Designing a minibinder against interferon-induced protein 44-like

One aspartate stood out at this site. It sat in a short helix just before a target strand, and the starting binder engaged it through both its charge and its backbone. The target was interferon-induced protein 44-like from Characiphysae, possibly a single domain of it, and the binder was a 65-residue miniprotein. Every structure and outcome here came from a structural model, so the effects are plausible predictions that nobody has measured.

Target sequence: MNDVMGLENKDGVQTADVISVLLGHVKEGYKFNPDTPLTEGDRNYVSNPSPDDKVHCLVTIVSANSLSLMDQSIINKMKTVKEQANDIDIPQFILLTKIDEVCPLVKKDLKKTYTSKKIHEKINQCSNLIGTPVKFIFPVKIYCYESDTNDPTDILIMLALRHIVSAANDYVASL

Starting binder: MPKFKLERYMPGIFLLHIKDREPIDPDKFNILKPEIDKDGNVTQRVLDSKGNILGEAKFKEEKEQ

Co-folded model of the target and the binder:
Amino acid sequence: MNDVMGLENKDGVQTADVISVLLGHVKEGYKFNPDTPLTEGDRNYVSNPSPDDKVHCLVTIVSANSLSLMDQSIINKMKTVKEQANDIDIPQFILLTKIDEVCPLVKKDLKKTYTSKKIHEKINQCSNLIGTPVKFIFPVKIYCYESDTNDPTDILIMLALRHIVSAANDYVASL
Amino acid sequence: MPKFKLERYMPGIFLLHIKDREPIDPDKFNILKPEIDKDGNVTQRVLDSKGNILGEAKFKEEKEQ
């Protein structure tokens, strides 16, 4: 997400438009209308997309501290997008964020992330909720306003990026 | 220009696109420390071994009381 708040706190790209992006039907530079999805008659609609027009990986970001409280409409939108990505074999990953807020051990020492029973529990909960297999769910802490960064945070993000990029490479090679 | 971009389209939904379908060597990442602006927007860049921008991801992170 290049500028989440720069969209005027409007992230109302409709699910139909996200699916059109996945399938390569949306021209670069198209400005999404939150009230009106792009349709086949529009000049910005690509009828016969090339492999270069397609998306190469779906990354879903879910907060570990919000799993039990997620709005069902958001869950349903995530599942709809996931099902479309499944239909076209796009690789998919979940970044499970805010792991420091659900596990005191991890809050004190991020190196404990993969040995924490609480994090394992949250990963399984996320998998059951969204339907993504646990091996594609990566616990991470995203940097915040505080200037304190450390090597364990970078290691978690780097591990996730390596898997995401590798899967995207394999998908691109298959086209 | 980055070889890949990770862009947000809906709450929690990000789509990754590899430019020109050129595979990216995952073993040659140089991940920079993130830059955080005054509004809490986080930009994290990945460079190749020559210092060119290979990829870019943008996030926003909150701290709750």
């Amino acid at each position: 997400m290049n500028d989440v708040m720069g969209l005027e706190n409007k992230d109302g790209v409709q699910t139909a438009d996200v699916i059109s992006v996945l399938l390569g039907h949306v021209k670069e530079g198209y400005k999404f209308n939150p009230d009106t999805p792009l349709t086949e008659g529009d000049r910005n609609y690509v009828s016969n997309p090339s492999p270069d027009d397609k998306v190469h990986c779906l990354v879903t970001i879910v907060s570990a501290n919000s799993l039990s409280l997620m709005d069902q409409s958001i869950i349903n939108k995530m599942k709809t997008v996931k099902e479309q990505a499944n239909d076209i074999d796009i690789p998919q990953f979940i970044l499970l964020t805010k792991i420091d807020e659900v596990c005191p051990l991890v809050k004190k020492d991020l190196k404990k992330t993969y040995t924490s029973k609480k994090i394992h529990e949250k990963i399984n909960q996320c998998s059951n909720l969204i339907g993504t297999p646990v091996k594609f769910i990566f616990p991470v802490k995203i940097y915040c306003y505080e200037s304190d960064t450390n090597d364990p945070t970078d290691i978690l993000i780097m591990l996730a990026l390596r898997h995401i990029v590798s899967a995207a490479n394999d998908y691109v090679a298959s086209l | 220009m980055p070889k890949f971009k990770l862009e947000r389209y809906m709450p929690g939904i990000f789509l990754l696109h590899i430019k020109d379908r050129e595979p990216i060597d995952p073993d040659k990442f140089n991940i920079l420390k993130p830059e955080i602006d005054k509004d809490g927007n986080v930009t994290q860049r990945v460079l190749d071994s020559k210092g060119n921008i290979l990829g870019e991801a943008k996030f926003k992170e909150e701290k709750e009381q």

That aspartate was target D52. The binder's second strand paired with the target strand running from H56 to I61, while a following loop lay against the target helix bearing R162, V165 and N169. A script chose the mutations, and each round was compared with the incumbent, the best design up to that point. Mutations always refer to the binder.

Round 1. We began with L15Y/R21E/N41S/E61F. Binder L15 had rested on target V21, V55 and L58, R21 had formed a salt bridge with target D52, and E61 had touched target C144. N41 had no lasting contact. Predicted affinity decreased sharply, and the model could not place the variant reliably. A hydroxyl in a greasy pocket or a glutamate facing an aspartate might have been responsible, but neither was tested alone.

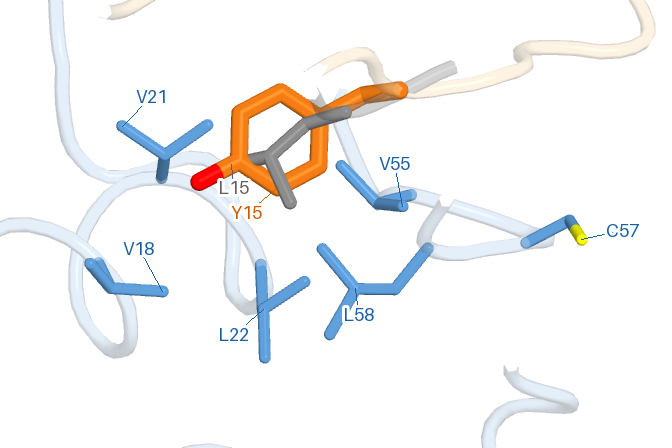
L15Y beside target V21, V55 and L58, with the old side chain in gray, the new one in orange and target residues in blue. Here and below, any dashes link polar atoms that lie close in one sampled model; the text follows the consensus of the predictions, so the two can differ.

Round 2. Next came L6S/H17T/R21L/N41P. Binder L6 had leaned on target V59, and H17 had lain against target H56 while hydrogen bonding to the D52 backbone. R21 had touched target P51, D52 and V172, and N41 nothing steadily. This variant underperformed badly in silico, with no dependable binding mode. Lost hydrophobic contact or a proline in a strand could have hurt, though the causes could not be separated.

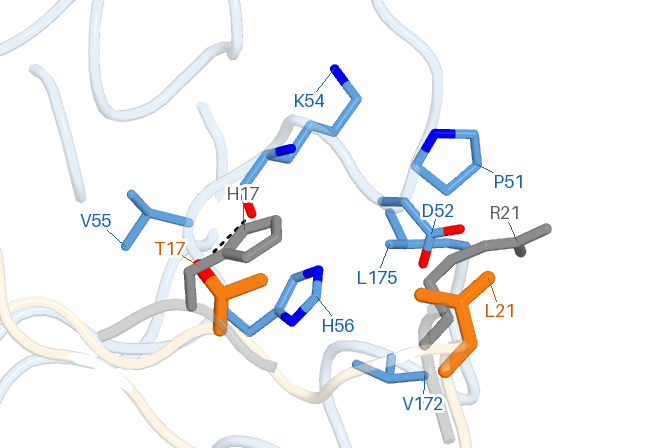
R21L and H17T near target P51, D52, H56 and V172.

Round 3. In E7R/I13V, binder E7 had only grazed target M1, whereas I13 had nestled against target M78 and V81. Predicted binding was essentially unchanged. The valine brushed those residues along with target V18, L58 and V59, and the arginine skimmed target F32. Elsewhere, binder K5 gained a salt bridge to target E28 and binder F59 left target I142, so gains and losses may have cancelled.

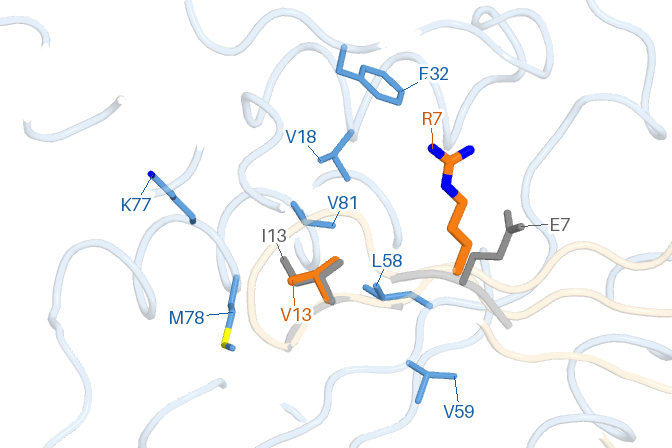
I13V and E7R with target V18, F32, M78 and V81.

Round 4. E7W/R8F put aromatic rings at two binder positions that had scarcely reached the target, E7 near its M1 and R8 near its M1 and V4. The pair was computed to be strongly unfavorable, and no trustworthy pose emerged. Such faint original contacts did not explain so large a loss.

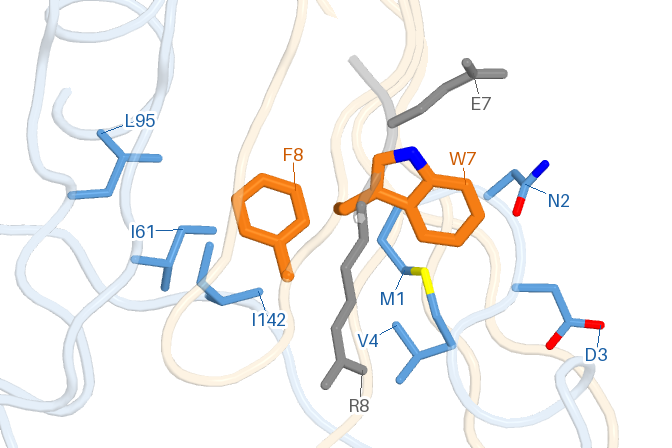
E7W and R8F, laid onto the earlier design's pose, near target M1, V4 and I61.

Round 5. The mutations were G12Y/I13L/I18M/F29I. Binder G12 had made a backbone hydrogen bond with target I61, and I13 had contacted target M78 and V81. I18 had covered target A168 and V172, and F29 target L161 and V165. The variant was predicted to bind more weakly. The backbone bond survived, but the binder shifted: Y12 met target V4, L13 moved onto target L7, V18, L58 and T60, and binder L6 and Y9 lost their original partners. Binder R8 also approached the like charge of target K98. The rearrangement probably cost more than the new contacts repaid.

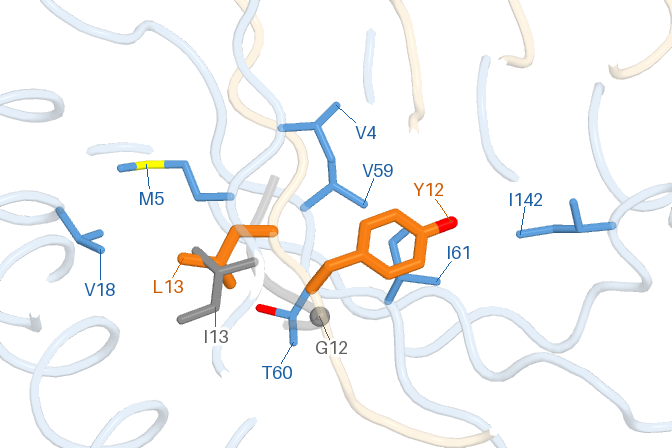
I13L and G12Y with target V4, V18, T60 and I61.

Round 6. R8Y/D20L replaced two charged loop residues, binder R8 at the fringe of target M1 and V4, and D20 at the fringe of target D52. Predicted binding was reduced, and the placement became uncertain. The contacts offered no clear reason.

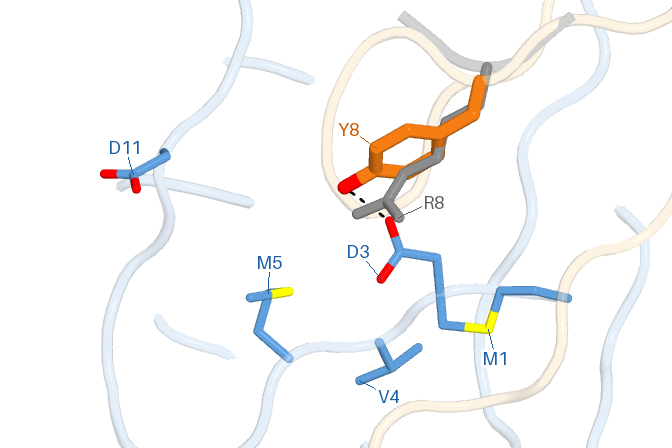
R8Y near target M1, D3 and V4.

Round 7. I18L stood alone. The binder's isoleucine had lain on target A168 and V172, with its backbone bonded to target H56. Predicted affinity hardly moved. Leucine kept that bond and touched target H56, A168 and N169 in a shifted pose, while binder R21 stopped packing against target D52. The position seemed to tolerate either branching pattern.

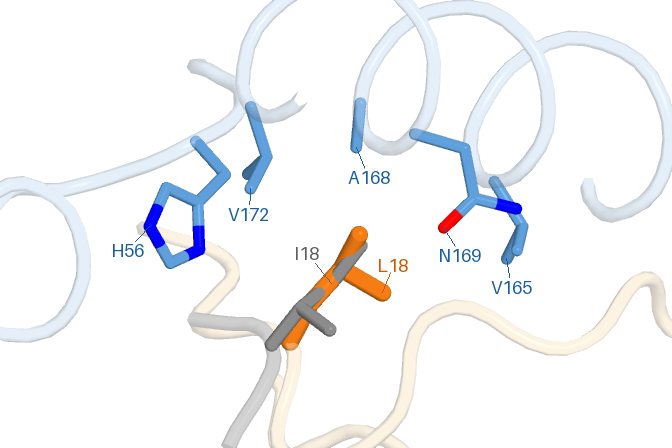
I18L among target H56, A168, N169 and V172.

Round 8. E61P changed the binder glutamate that had rested on target C144. In silico, it performed about as well as the incumbent. Proline settled against target Y145, and binder F59 lost touch with target I142. The negative charge apparently contributed little.

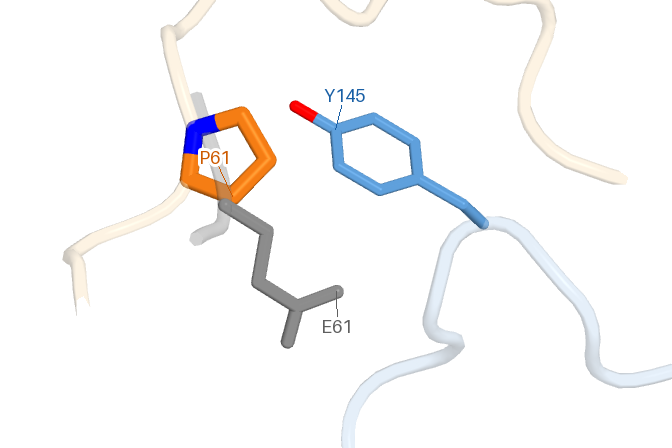
E61P beside target Y145, with the old binder laid onto the new pose.

Round 9. Then came M10L/K38R. Binder M10 had reached target V18 and K77, while K38 had no regular partner. The combination was computed to be neutral. Leucine lay on target V13 and V18, and the arginine stayed unengaged. Binder R21 added a backbone hydrogen bond to target D52, and F59 again left target I142. One hydrophobic side chain seemed to stand in for another.

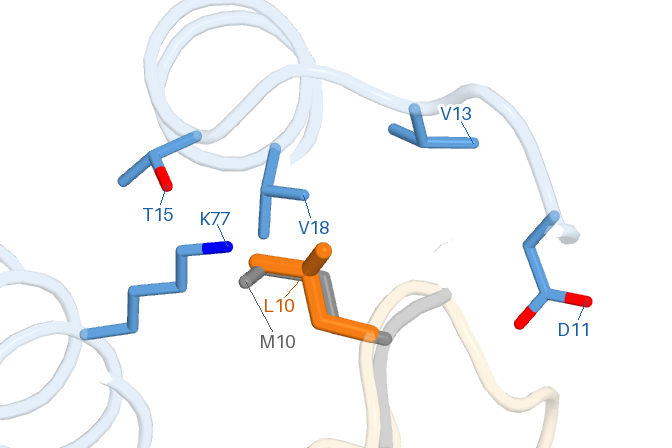
M10L with target V13, V18 and K77.

Round 10. E61Q returned to the binder glutamate beside target C144, swapping its acid for an amide. Predicted binding stayed level. Like proline, glutamine contacted target Y145, further suggesting that the charge was dispensable.

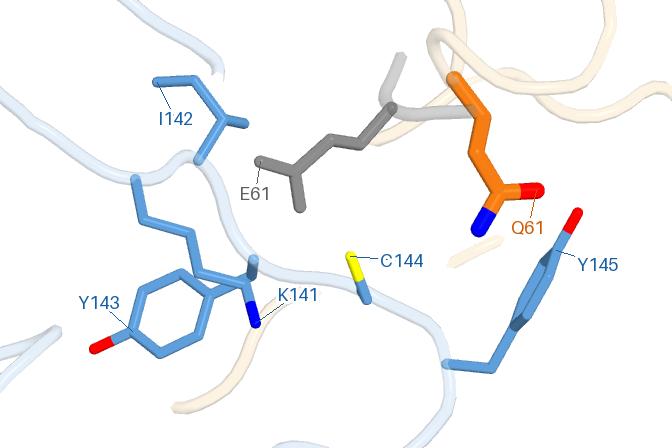
E61Q along the target loop from K141 to Y145.

Round 11. L6R altered only the binder leucine that had packed against target V59. Predicted affinity decreased, and the model found no convincing arrangement. A charged side chain probably suited this nonpolar contact poorly, a reading consistent with the earlier variant carrying serine here.

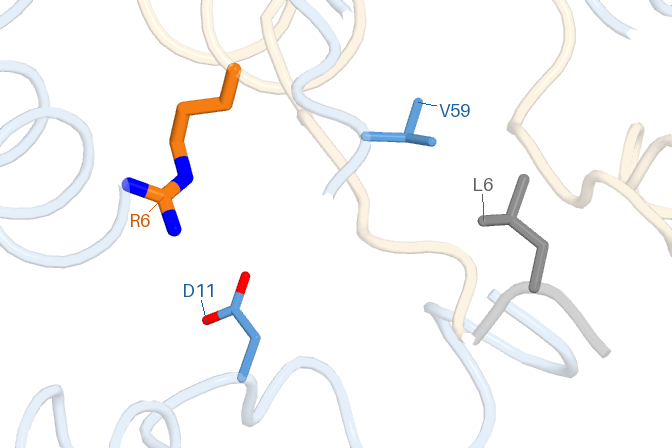
L6R, laid onto the earlier design's pose, near target D11 and V59.

Round 12. The next set was R8Q/L16Q/R21Y/D37R. Binder L16 had packed on target C57 and made backbone bonds to H56 and C57, and R21 had paired with target D52. R8 had been marginal and D37 unengaged. The variant was predicted to bind far more weakly and lacked a reliable pose. A polar group at position 16, within the paired strand, was one suspect among several.

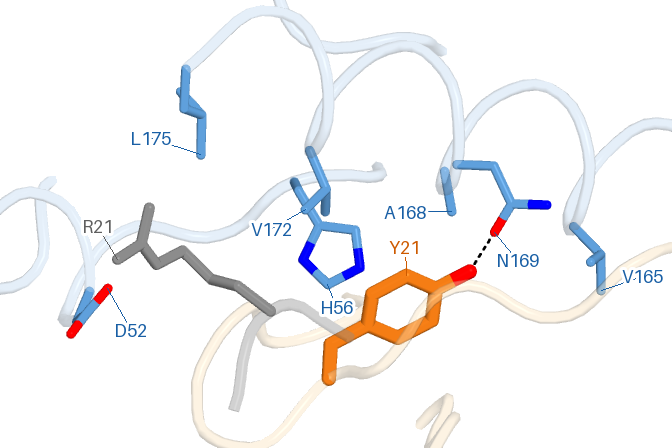
R21Y near target D52, H56, N169 and V172.

Round 13. We then saw L15F/P26Q/E61A/E64K. Binder L15 had sat on target V21, V55 and L58, P26 on target R162, and E61 on target C144, while E64 had just brushed target E101. Predicted affinity increased greatly, and this became the incumbent with all four mutations. Phenylalanine kept the leucine's partners and added target V18, L22 and V81. Q26 hydrogen bonded to target S166, A61 touched target C144 and Y145, and K64 made no steady contact. Binder Q44 gained a hydrogen bond to target D154, although binder D27 lost its salt bridge to target R162. A better-filled pocket, without tyrosine's hydroxyl, was an attractive explanation, but no single mutation could take the credit.

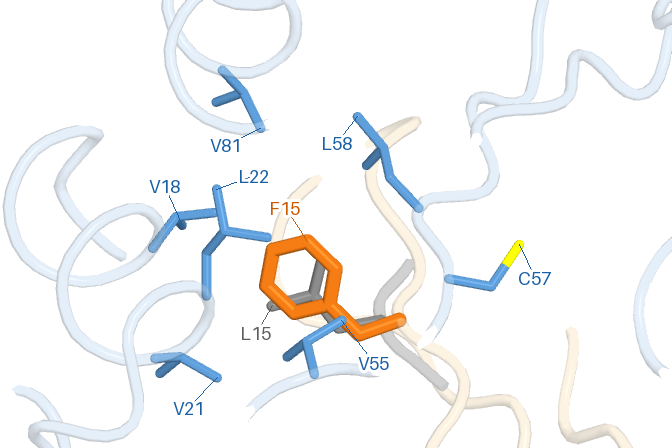
L15F among target V18, V21, L22, V55, L58 and V81.

Round 14. F14M changed the neighboring binder residue, which had lain across target V59 and I61 and bonded to the V59 backbone. It outperformed the incumbent in silico and was carried forward. Methionine kept the backbone bond and packed only on I61. Farther away, binder K64 formed a salt bridge with target E146, and binder Y9 left target F32. The flexible side chain may have let the strands settle together, though the contacts alone did not establish that.

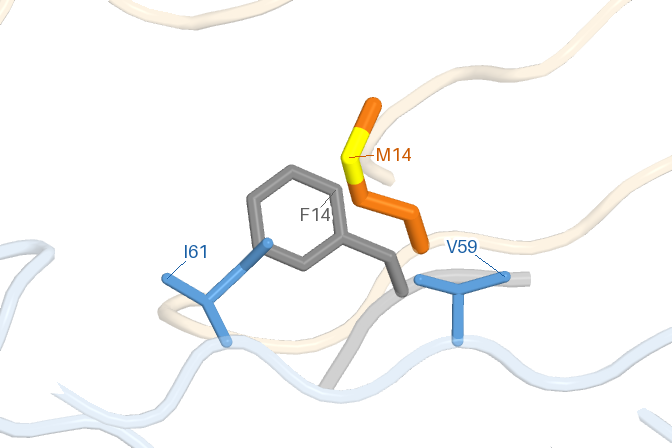
F14M beside target V59 and I61.

Round 15. In I13V/V46I, binder I13 had by now been resting on target V13, and V46 had barely reached target L161. Predicted binding was greatly reduced. The new valine touched target L7 and V18, I46 packed on L161, and the salt bridge from binder K64 to target E146 disappeared. I13V had been tolerated in round 3, so V46I or the changed background may have mattered. Added contact had evidently not guaranteed a gain.

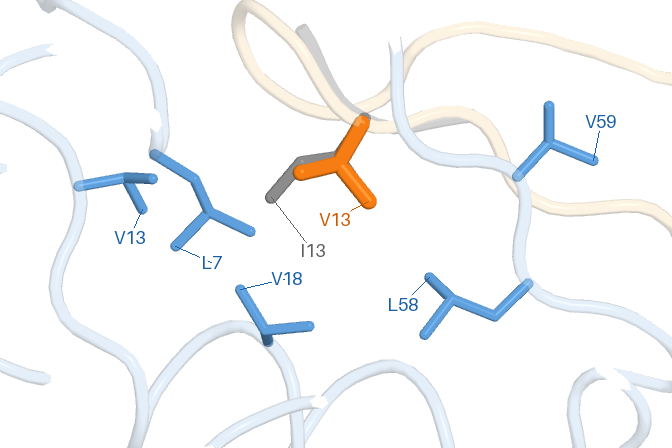
I13V with target L7, V13, V18 and L58.

Round 16. R21H/A61I followed. Binder R21 had lain on target P51 and V172 while pairing with D52, and A61 had touched target Y145. The variant underperformed by a wide margin in silico. Histidine retained only P51, isoleucine contacted target C144 and Y145, and the bridge to target E146 was again lost. Giving up both D52 and V172 with nothing in exchange may have been costly, although A61I could have contributed.

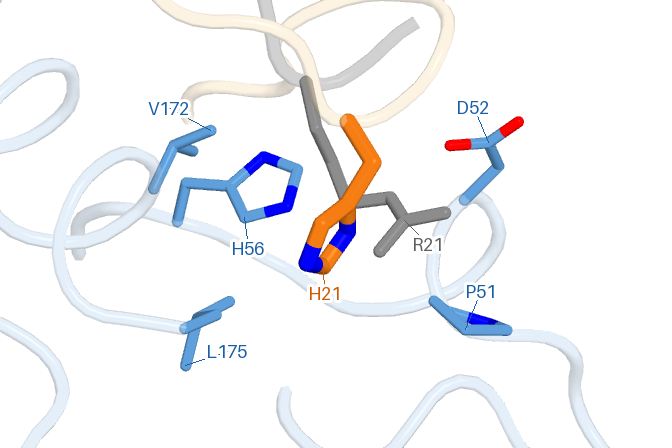
R21H near target P51, D52 and V172.

Round 17. I13R/R21L moved a positive charge from one binder position to another. I13 had contacted target V13, and R21 had held target P51, D52 and V172. The variant was predicted to bind more tightly and became the incumbent. R13 formed a salt bridge with target D11 and lay along target V18 and L58. L21 packed on P51, D52 and V172, and its backbone hydrogen bonded to D52. Binder Q26 also reached target N169. The salt bridges to D52 and E146 were both gone, so neither appeared essential. Leucine probably preserved packing that histidine had lost, but R21L had also appeared in the poor variant of round 2, and the credit belonged to the pair.

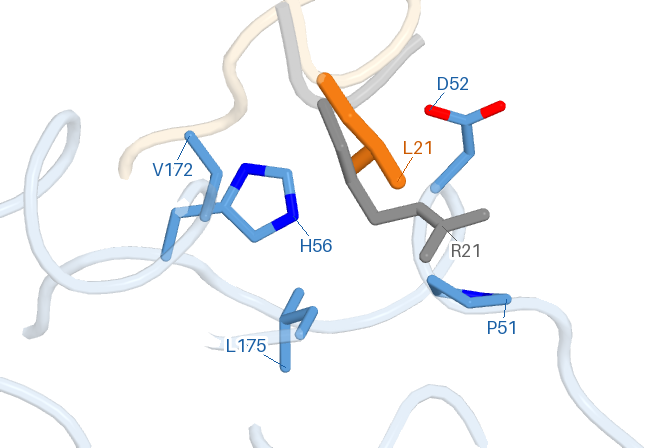
R21L with target P51, D52 and V172.

Round 18. The mutations were M10A/I31L/Q44I/K50N. Binder M10 had touched target V13, V18 and F32, and Q44 had packed on target Y143 and I157 while hydrogen bonding to D154. I31 had skimmed target M158, and K50 had no stable partner. Predicted binding was about the same, so the incumbent stayed. Alanine kept only V13, I44 kept the packing without the hydrogen bond, and the other two changed little. New contacts, including binder F15 on target V18, may have offset the losses.

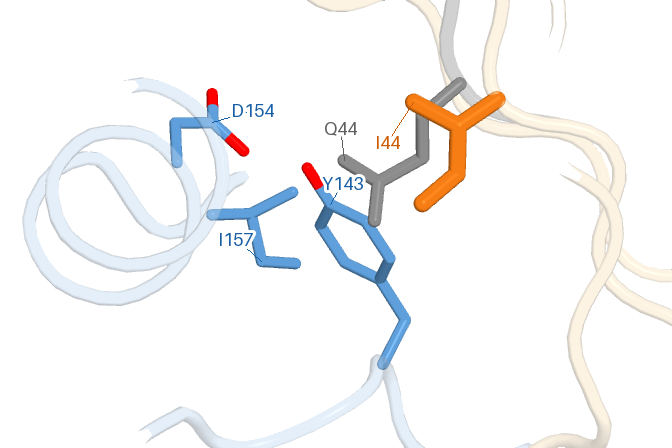
Q44I beside target Y143, D154 and I157.

The best design overall came from round 17 and carried I13R/F14M/L15F/R21L/P26Q/E61A/E64K. Its interface was modelled with confidence, and it was predicted to bind far more tightly than the starting binder.

Final binder: MPKFKLERYMPGRMFLHIKDLEPIDQDKFNILKPEIDKDGNVTQRVLDSKGNILGEAKFKAEKKQ

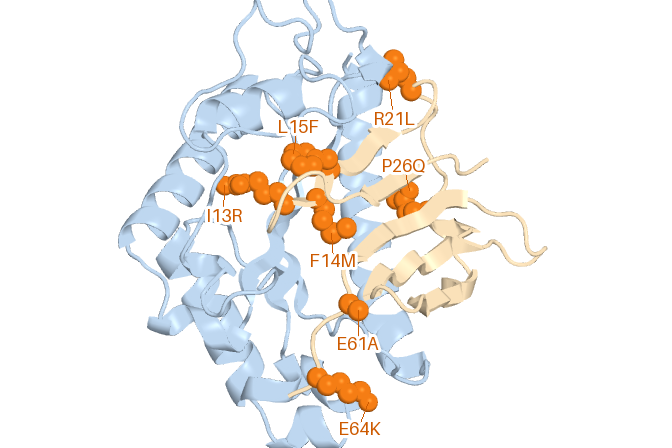
The final complex, with the target in pale blue, the binder in pale orange and side chains that differ from the start as orange spheres.

So what did this target want? The predictions favored a binder strand, positions 12 to 18, whose backbone paired with target H56, C57, V59 and I61. Along it they favored methionine at 14, leucine at 16, and isoleucine or leucine at 18. Phenylalanine at 15 occupied the pocket of target V21, L22, V55 and L58, and arginine at 13 reached target D11. Beyond the strand, leucine at 21 covered target P51 and V172, and glutamine at 26 bonded to target S166 and N169. Those last four choices were supported only in combination. Binder F4, I24 and F29 supplied hydrophobic cover for target V165, while position 61 accepted several side chains.

The predictions most clearly disfavored arginine in place of the leucine at 6. With less certainty, because other mutations came along, they argued against glutamine at 16, tyrosine at 12 or 15, aromatic residues at 8, and glutamate, tyrosine or histidine at 21. Overall, they favored intact strand pairing and well-fitted nonpolar side chains over keeping any particular salt bridge.